Q: The target is the copper chaperone PCu(A)C from Bacteriovoracales.

Target sequence: MKTIISTFLMSATLFAGAITAKDPYVRVMPPGASASAGFVVFENSSDKDIKIIGANTDFAGTTELHTHEIKEGIMQMRKVESMTVPAKGKLVLKPHGKHLMFFDLKKNLKPNDKVQIKFKLSNDETLDATFMARDLKSKH

Starting nanobody, numbered sequentially along the chain: QVQLVESGGALVQPGGSLRLSCAASGFLISGAVLRWYRQAPGKEREWVAGMIGRTGKTSYEDSVKGRFTISRDDARNTVYLQMNSLKPEDTAVYYCNVFMWEDYWGQGTQVTVSS

Predicted starting complex, target first:
């Protein structure tokens, strides 16, 4: 664990630039499941829009950026190439909205496991974030 | 709203075959992660097979590889599980699952493999 700003940011990634990650988590899935989802709030302290243009992690073979879409009353999720964190603003990744998808999971996550996710940014920087695995109730 | 309705569960003899169907409404299966789970009496629900809707890439639990095949029909918005060479150990309630940002489940369909 690198400590760049402060040791009291226990659940957040170490800050290394203008973009920070707030309340990051990944879904705990039943054993053997090959896909999961992740959620986070990105905050941008700079005066410039910054895009999240990619993500990767050792616990999954592929990480994708996705959005929620309703078209003619039909729900779907769709891969996107980037997501903008507005200048002095936030980008919220949440259920029924923009989110991360993880495919080809390489381990079975348990509640409170920590995983590292690296984000590529449009300003040629990266953001490393520690995501907490959470066991959320499924909808009926 | 998302709905999943499984059908096709039956009593079959060892070595037999079944095809389970899962009719989906409220979303496009091509845009979701499609899965089959099963739950045997007294056991935890376990993952059986999956397909990434966008790419068609499939995956299987080791004990069913070569015997079970997940497939889909986009025009009918329906997911299938073809189960061949059935064994008594395959006896379970089979559940269709769709994952997008959270799980959606069907009601389950009973498969019993017994002589």
């Amino acid at each position: 664990m690198k400590t760049i700003i402060s040791t009291f940011l226990m659940s957040a990634t170490l800050f290394a630039g203008a973009i920070t990650a707030k309340d990051p988590y990944v879904r705990v899935m039943p054993p053997g499941a090959s896909a999961s989802a992740g959620f986070v709030v990105f905050e941008n302290s700079s005066d410039k829009d910054i895009k999240i243009i990619g993500a990767n992690t050792d616990f999954a073979g592929t990480t994708e950026l996705h959005t929620h879409e309703i078209k003619e009353g039909i729900m779907q999720m769709r891969k996107v190439e980037s997501m903008t964190v507005p200048a002095k603003g936030k980008l919220v990744l949440k259920p029924h909205g923009k989110h991360l998808m993880f495919f080809d999971l390489k381990k079975n996550l348990k509640p409170n496991d920590k995983v590292q996710i690296k984000f590529k940014l449009s300003n040629d920087e990266t953001l490393d974030a520690t995501f907490m695995a959470r066991d959320l109730k499924s909808k009926h | 709203q998302v709905q999943l309705v499984e059908s096709g569960g039956a009593l079959v003899q060892p070595g037999g075959s079944l095809r389970l169907s899962c009719a989906a409404s409220g979303f496009l299966i091509s845009g979701a992660v499609l899965r089959w789970y099963r739950q045997a009496p007294g056991k935890e629900r376990e993952w059986v097979a999956g397909m990434i809707g966008r790419t068609g890439k499939t995956s299987y639990e080791d004990s069913v590889k070569g015997r079970f095949t997940i497939s889909r029909d986009d025009a009918r918005n329906t997911v299938y599980l073809q189960m061949n060479s059935l064994k008594p150990e395959d006896t379970a309630v089979y559940y269709c699952n769709v994952f997008m940002w959270e799980d959606y489940w069907g009601q389950g369909t009973q498969v019993t493999v017994s002589s």

A: All structures and binding effects here are a model's predictions, presumably reasonable guesses but not measurements.

Q: What happens with S59H in CDR2 and D103Q in CDR3?

A: This mutant is expected to be a weaker binder. The binder's Ser59 hydrogen-bonds to target Ser34, whereas His59 finds no lasting partner. Binder Asp103 makes a salt bridge with target Arg27 and a hydrogen bond to Ser138; neutral Gln103 trades both for contact with target Met29. Either change could be responsible, and the starting nanobody remains the parent sequence.

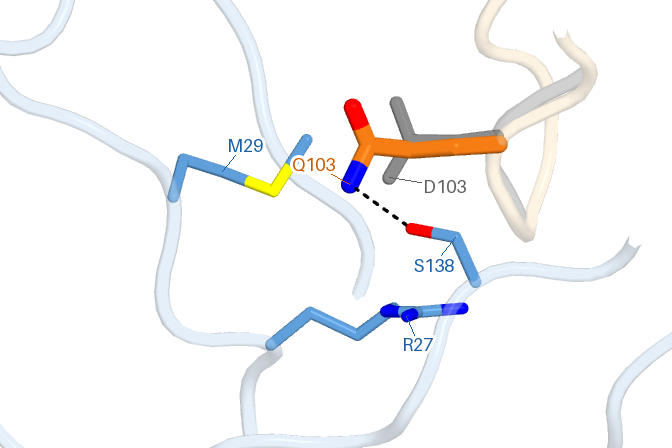
D103Q is shown with the old side chain in gray, the new one in orange, and target Arg27, Met29 and Ser138 in blue. Throughout, dashed lines are the polar contacts of just the one model drawn; a bond that most other predictions lack is treated as absent in the text.

Q: How about G31D in CDR1 with K57A in CDR2?

A: A weaker binder is expected here too. Ala57 cannot make the salt bridge that Lys57 forms with target Asp104. Gly31 only grazes target Met77, and Asp31 adds little more than a brush with Met75 and Gln76. A backbone hydrogen bond between binder Leu28 and target Met75 also disappears, so the cost may arise in either loop.

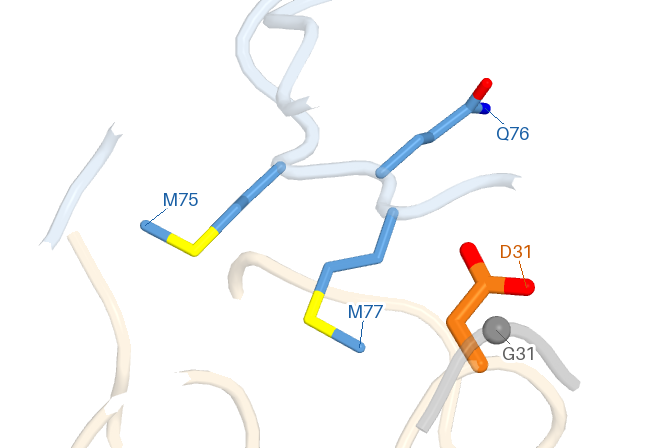
G31D is shown with target Met75, Gln76 and Met77.

Q: What do I52M in CDR2 and F99V in CDR3 do?

A: They are expected to make a much weaker binder. In the parent sequence, Ile52 rests against target Phe103, and Phe99 covers target Met29, Ser36, Ala37 and Met101. Valine may be too small to span that largely nonpolar patch, though Met52 could contribute. The mutant cannot be placed reliably on the target, so its contacts are unknown.

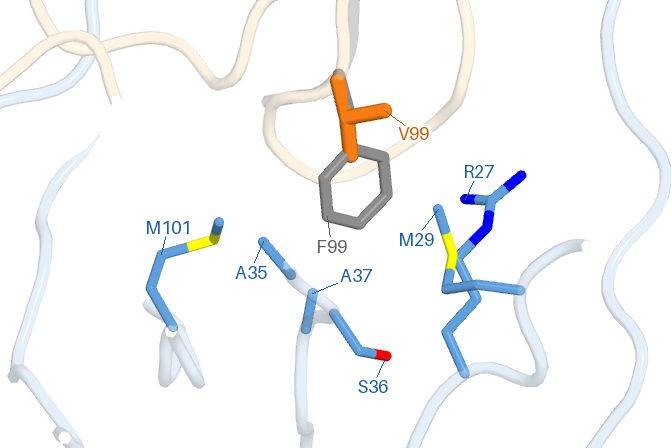
F99V appears with target Arg27, Met29, Ala35, Ser36, Ala37 and Met101.

Q: And G26P with G31R, both in CDR1?

A: Predicted binding is about the same, and neither change is kept. Pro26 preserves the backbone hydrogen bond that Gly26 makes with target Met75. Arg31 reaches target Gln76, where glycine merely skims Met77. Elsewhere, binder Asp103 gains packing against target Ser138, while binder Trp101 loses its backbone hydrogen bond to target Arg27. These gains and losses may cancel.

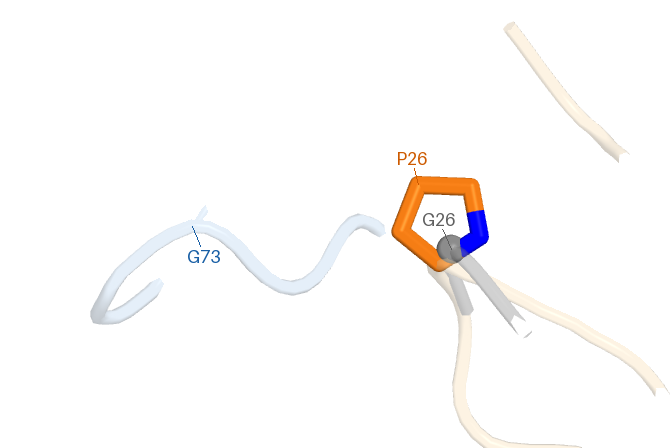
G26P is shown beside target Gly73.

Q: What does R54E do in CDR2?

A: It is expected to give a weaker binder. Binder Arg54 forms a salt bridge with target Glu64, despite lying near the target's positive Lys79. Glu54 removes that bridge and puts two negative charges close together, which probably explains the decline.

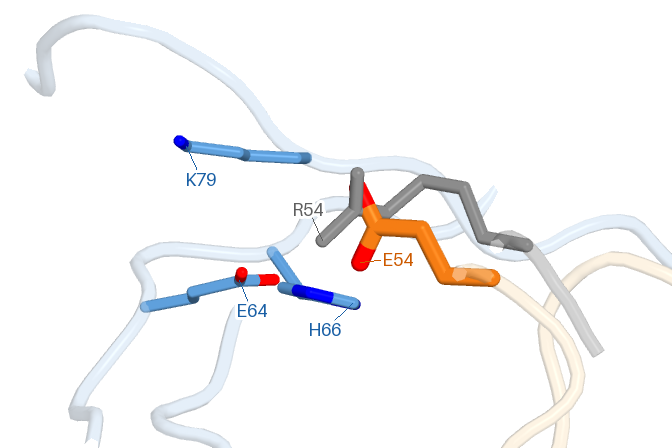
R54E is drawn with target Glu64, His66 and Lys79.

Q: What if A32Y in CDR1 is combined with R54K?

A: The expectation is a far weaker binder, with no trustworthy bound arrangement to inspect. In the parent sequence, Ala32 lightly touches target Met77, and tyrosine might crowd that spot. Lys54 keeps the positive charge but may not reproduce arginine's bridge to target Glu64. The two effects cannot be separated.

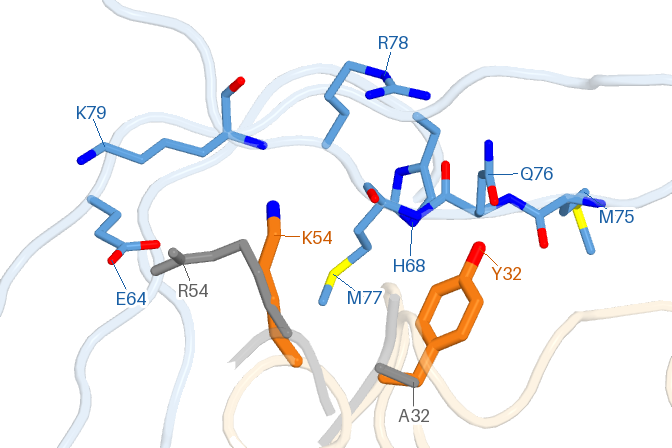
A32Y and R54K are shown with target Glu64, His68 and Met75 through Lys79.

Q: How does G26M fare alone?

A: It is expected to bind about as well as the parent sequence, which stays in place. Met26 retains the backbone hydrogen bond to target Met75, and binder Leu28 picks up contact with target Gln76. Glycine, proline and methionine all support this bond, suggesting that position 26 contributes mainly through its backbone.

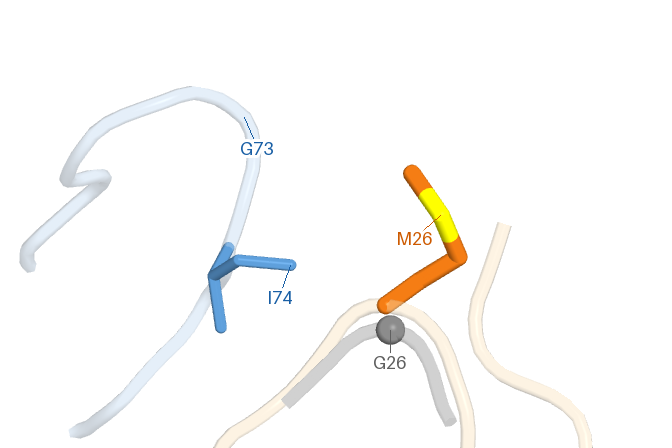
G26M appears beside target Gly73 and Ile74.

Q: What about W101L and Y104V in CDR3?

A: This mutant is expected to be a much weaker binder. Binder Trp101 nestles among target Phe39, His68, Met75, Met77, Pro95, His96 and His99, with hydrogen bonds to His96 and, through its backbone, Arg27. Binder Tyr104 only brushes target Met75, His96 and Lys139. No dependable complex emerges for the mutant. Leucine lacks tryptophan's broad ring and side-chain hydrogen-bond donor, making W101L the likelier cause, though it is not tested alone.

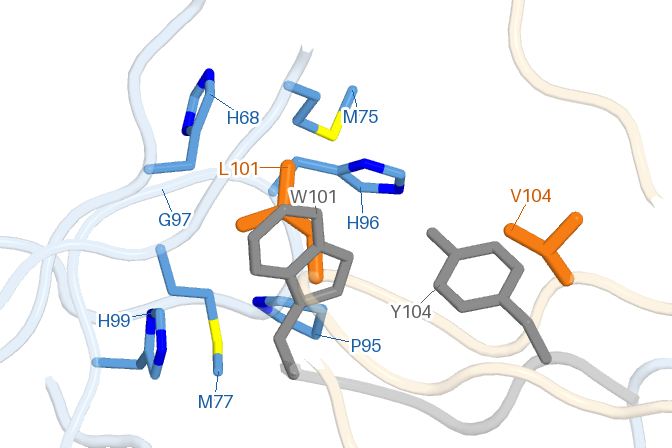
W101L and Y104V are drawn with target His68, Met75, Met77, Pro95, His96, Gly97 and His99.

Q: And E102R, in the same loop?

A: The change is expected to make the nanobody a weaker binder. Its Glu102 hydrogen-bonds to target His96, while Arg102 makes only glancing contact with target His96 and Arg27. Losing that bond is a plausible cause, and bringing a positive charge near Arg27 may add to it.

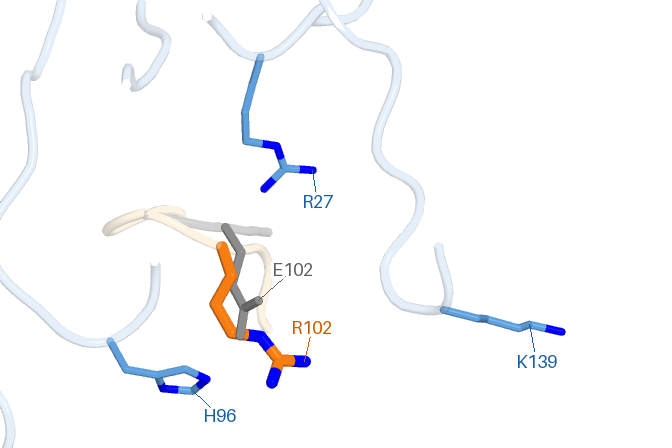
E102R is shown with target Arg27, His96 and Lys139.

Q: What comes of R54S?

A: Serine is expected to yield a weaker binder. It loses the salt bridge to target Glu64 and makes no consistent contact in return. Because a neutral residue also does worse than arginine, the bridge itself seems valuable, apparently outweighing any repulsion from target Lys79.

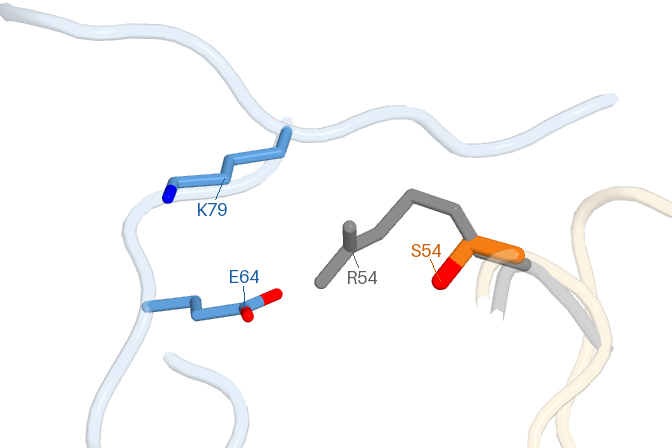
R54S appears with target Glu64 and Lys79.

Q: What does F99I do on its own?

A: A much weaker binder is expected. Binder Phe99 lies across target Met29, Ser36, Ala37 and Met101, but with isoleucine there is no convincing placement on the target. This single change suggests that being hydrophobic is not enough: the patch seems to need the ring's reach and flat face. That also fits the mutant containing F99V.

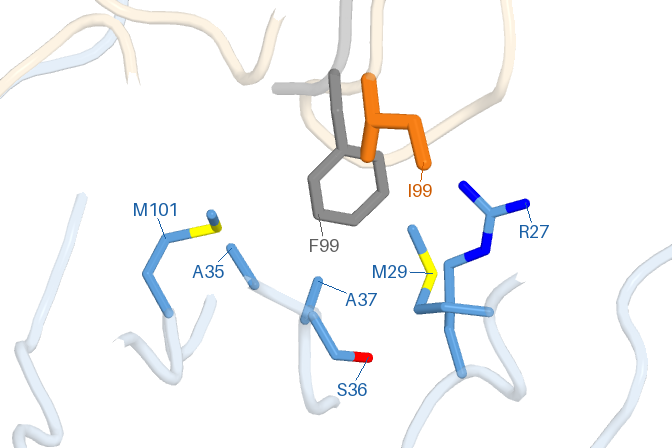
F99I is drawn with target Arg27, Met29, Ala35, Ser36, Ala37 and Met101.

Q: How about F27V in CDR1 with S59Y?

A: This mutant is expected to be a much stronger binder, and it becomes the parent sequence. Where Ser59 only hydrogen-bonds to target Ser34, Tyr59 lies against both Ser34 and Asp104 and hydrogen-bonds to the latter. Val27 gives up most of Phe27's contact with target Met75.

Meanwhile, binder Leu28 moves its packing from target Ile74 to Gln76, binder Met100 also meets Gln76, and binder Glu102 settles against target His96. Tyrosine's longer reach is an appealing explanation, but the smaller valine may help the loops settle, so the credit belongs to the pair.

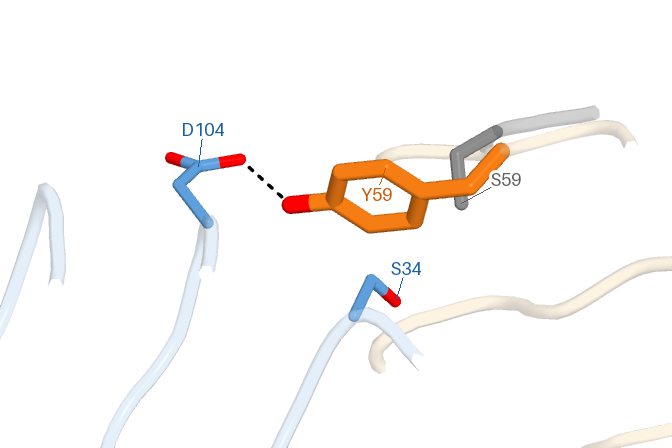
S59Y is shown with target Ser34 and Asp104.

Q: What happens when R35F is added in CDR1?

A: The result is expected to be a stronger binder, so R35F joins the parent sequence. Binder Arg35 hydrogen-bonds to the backbone of target Ala35, and Phe35 instead presses against that alanine. A backbone hydrogen bond also forms between binder Gly31 and target Met77. A nonpolar ring may suit this spot better than a charged group that is costly to remove from water.

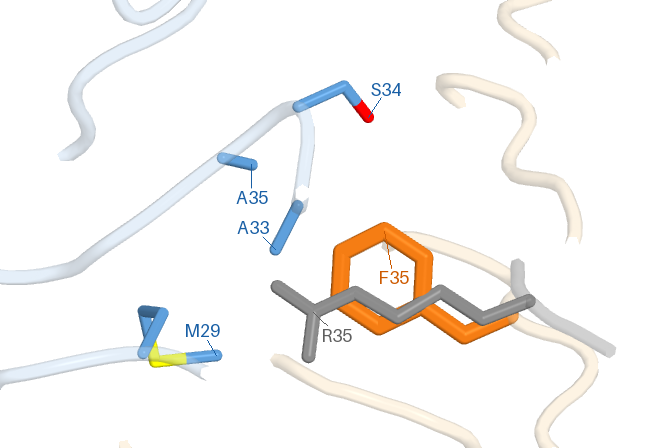
R35F appears with target Met29, Ala33, Ser34 and Ala35.

Q: And L28A, also in CDR1?

A: Expected binding is essentially unchanged, and leucine stays. Ala28 keeps both the backbone hydrogen bond to target Met75 and the contact with Gln76, although binder Tyr104 loses its packing against Met75. The rest of the leucine side chain seems to add little in this parent sequence.

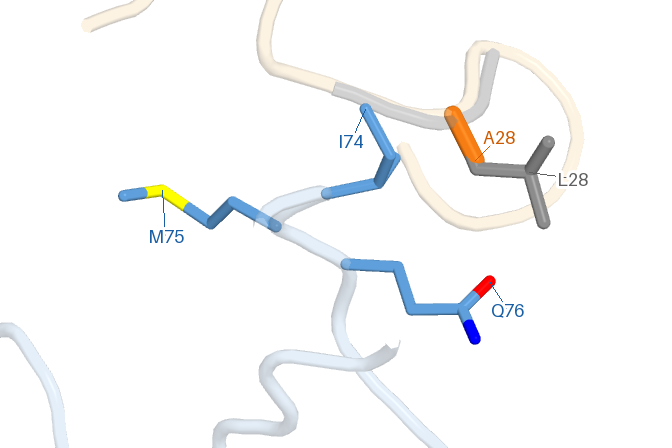
L28A is drawn with target Ile74, Met75 and Gln76.

Q: What is the effect of Y59F?

A: It is expected to produce a weaker binder, so tyrosine is retained. Both rings sit against target Ser34 and Asp104, and the contacts do not explain the difference. The missing hydroxyl may matter, but the hydrogen bond to Asp104 seen when Tyr59 first appears is not evident in the current parent sequence.

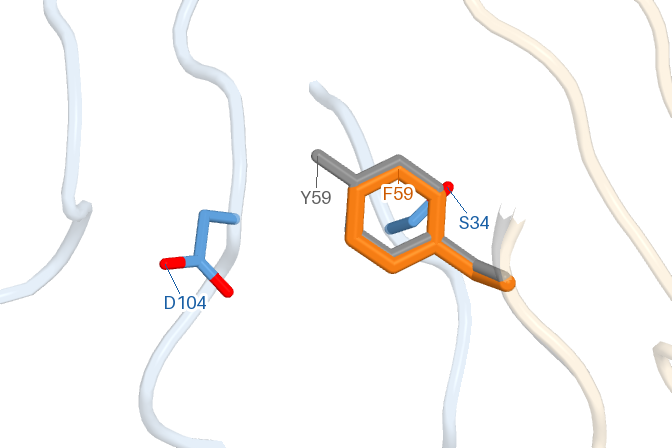
Y59F is shown beside target Ser34 and Asp104.

Q: What about A32F together with Y59W?

A: This pair is expected to be a weaker binder and is not kept. Phe32 reaches target His68, Gln76 and Met77, well beyond alanine's light touch. Trp59 leaves target Ser34 and Asp104 for Pro30, Gly32 and Ala33, hydrogen-bonding to the backbones of Pro30 and Pro31.

The nanobody shifts, bringing its Phe35 onto target Met29 and Pro30, and its Trp47 onto Pro30. Binder Val2 and Val33 lose their respective contacts with target Met75 and Ala35, and binder Gly31 loses its backbone bond to target Met77. Either larger ring might push the nanobody out of a better fit.

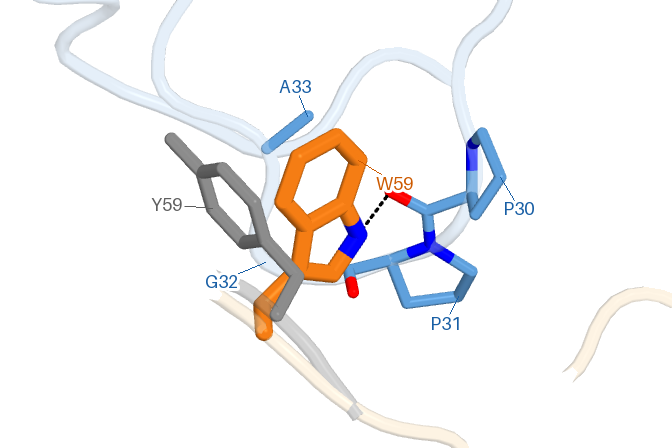
Y59W is shown with target Pro30, Pro31, Gly32 and Ala33, with the old binder laid onto the new pose.

Q: Which design comes out best overall?

A: The one carrying F27V, R35F and S59Y. It is expected to be a much stronger binder than the starting nanobody, and its interface is predicted with confidence.

Final sequence: QVQLVESGGALVQPGGSLRLSCAASGVLISGAVLFWYRQAPGKEREWVAGMIGRTGKTYYEDSVKGRFTISRDDARNTVYLQMNSLKPEDTAVYYCNVFMWEDYWGQGTQVTVSS

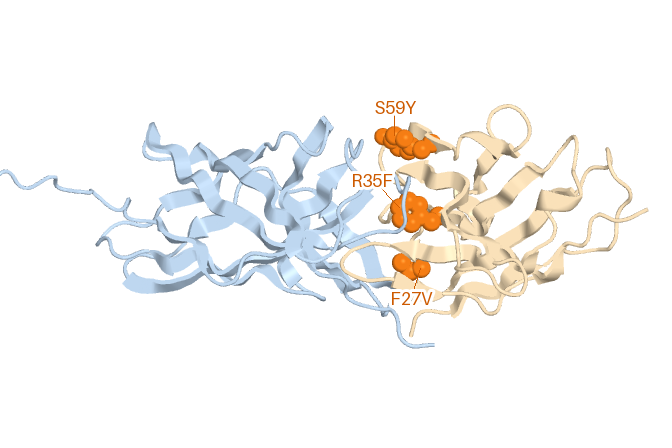
The final complex shows the target in pale blue and the binder in pale orange, with side chains that differ from the start as orange spheres.

Q: What does this target want from a binder?

A: The predictions favor an aromatic core in CDR3: Phe99 over the target's Met29 and Met101 patch, and probably Trp101 among its histidines and methionines. They also favor binder Phe35 against target Ala35, and binder Tyr59, introduced alongside Val27, against target Ser34 and Asp104.

Around these rings, they favor matched polar partners: binder Arg54 with target Glu64, binder Glu102 with target His96 and, less certainly, binder Asp103 with target Arg27. CDR1 holds target Met75 and Met77 through backbone hydrogen bonds, leaving some freedom in the side chains at binder positions 26 and 28.

The predictions argue against a branched aliphatic residue at binder position 99, removing the positive charge at 54, reversing the charge at 102, or dropping the hydroxyl at 59. Large rings at 32, tryptophan at 59 and a smaller residue at 101 also look unfavorable, though that evidence comes only from paired changes.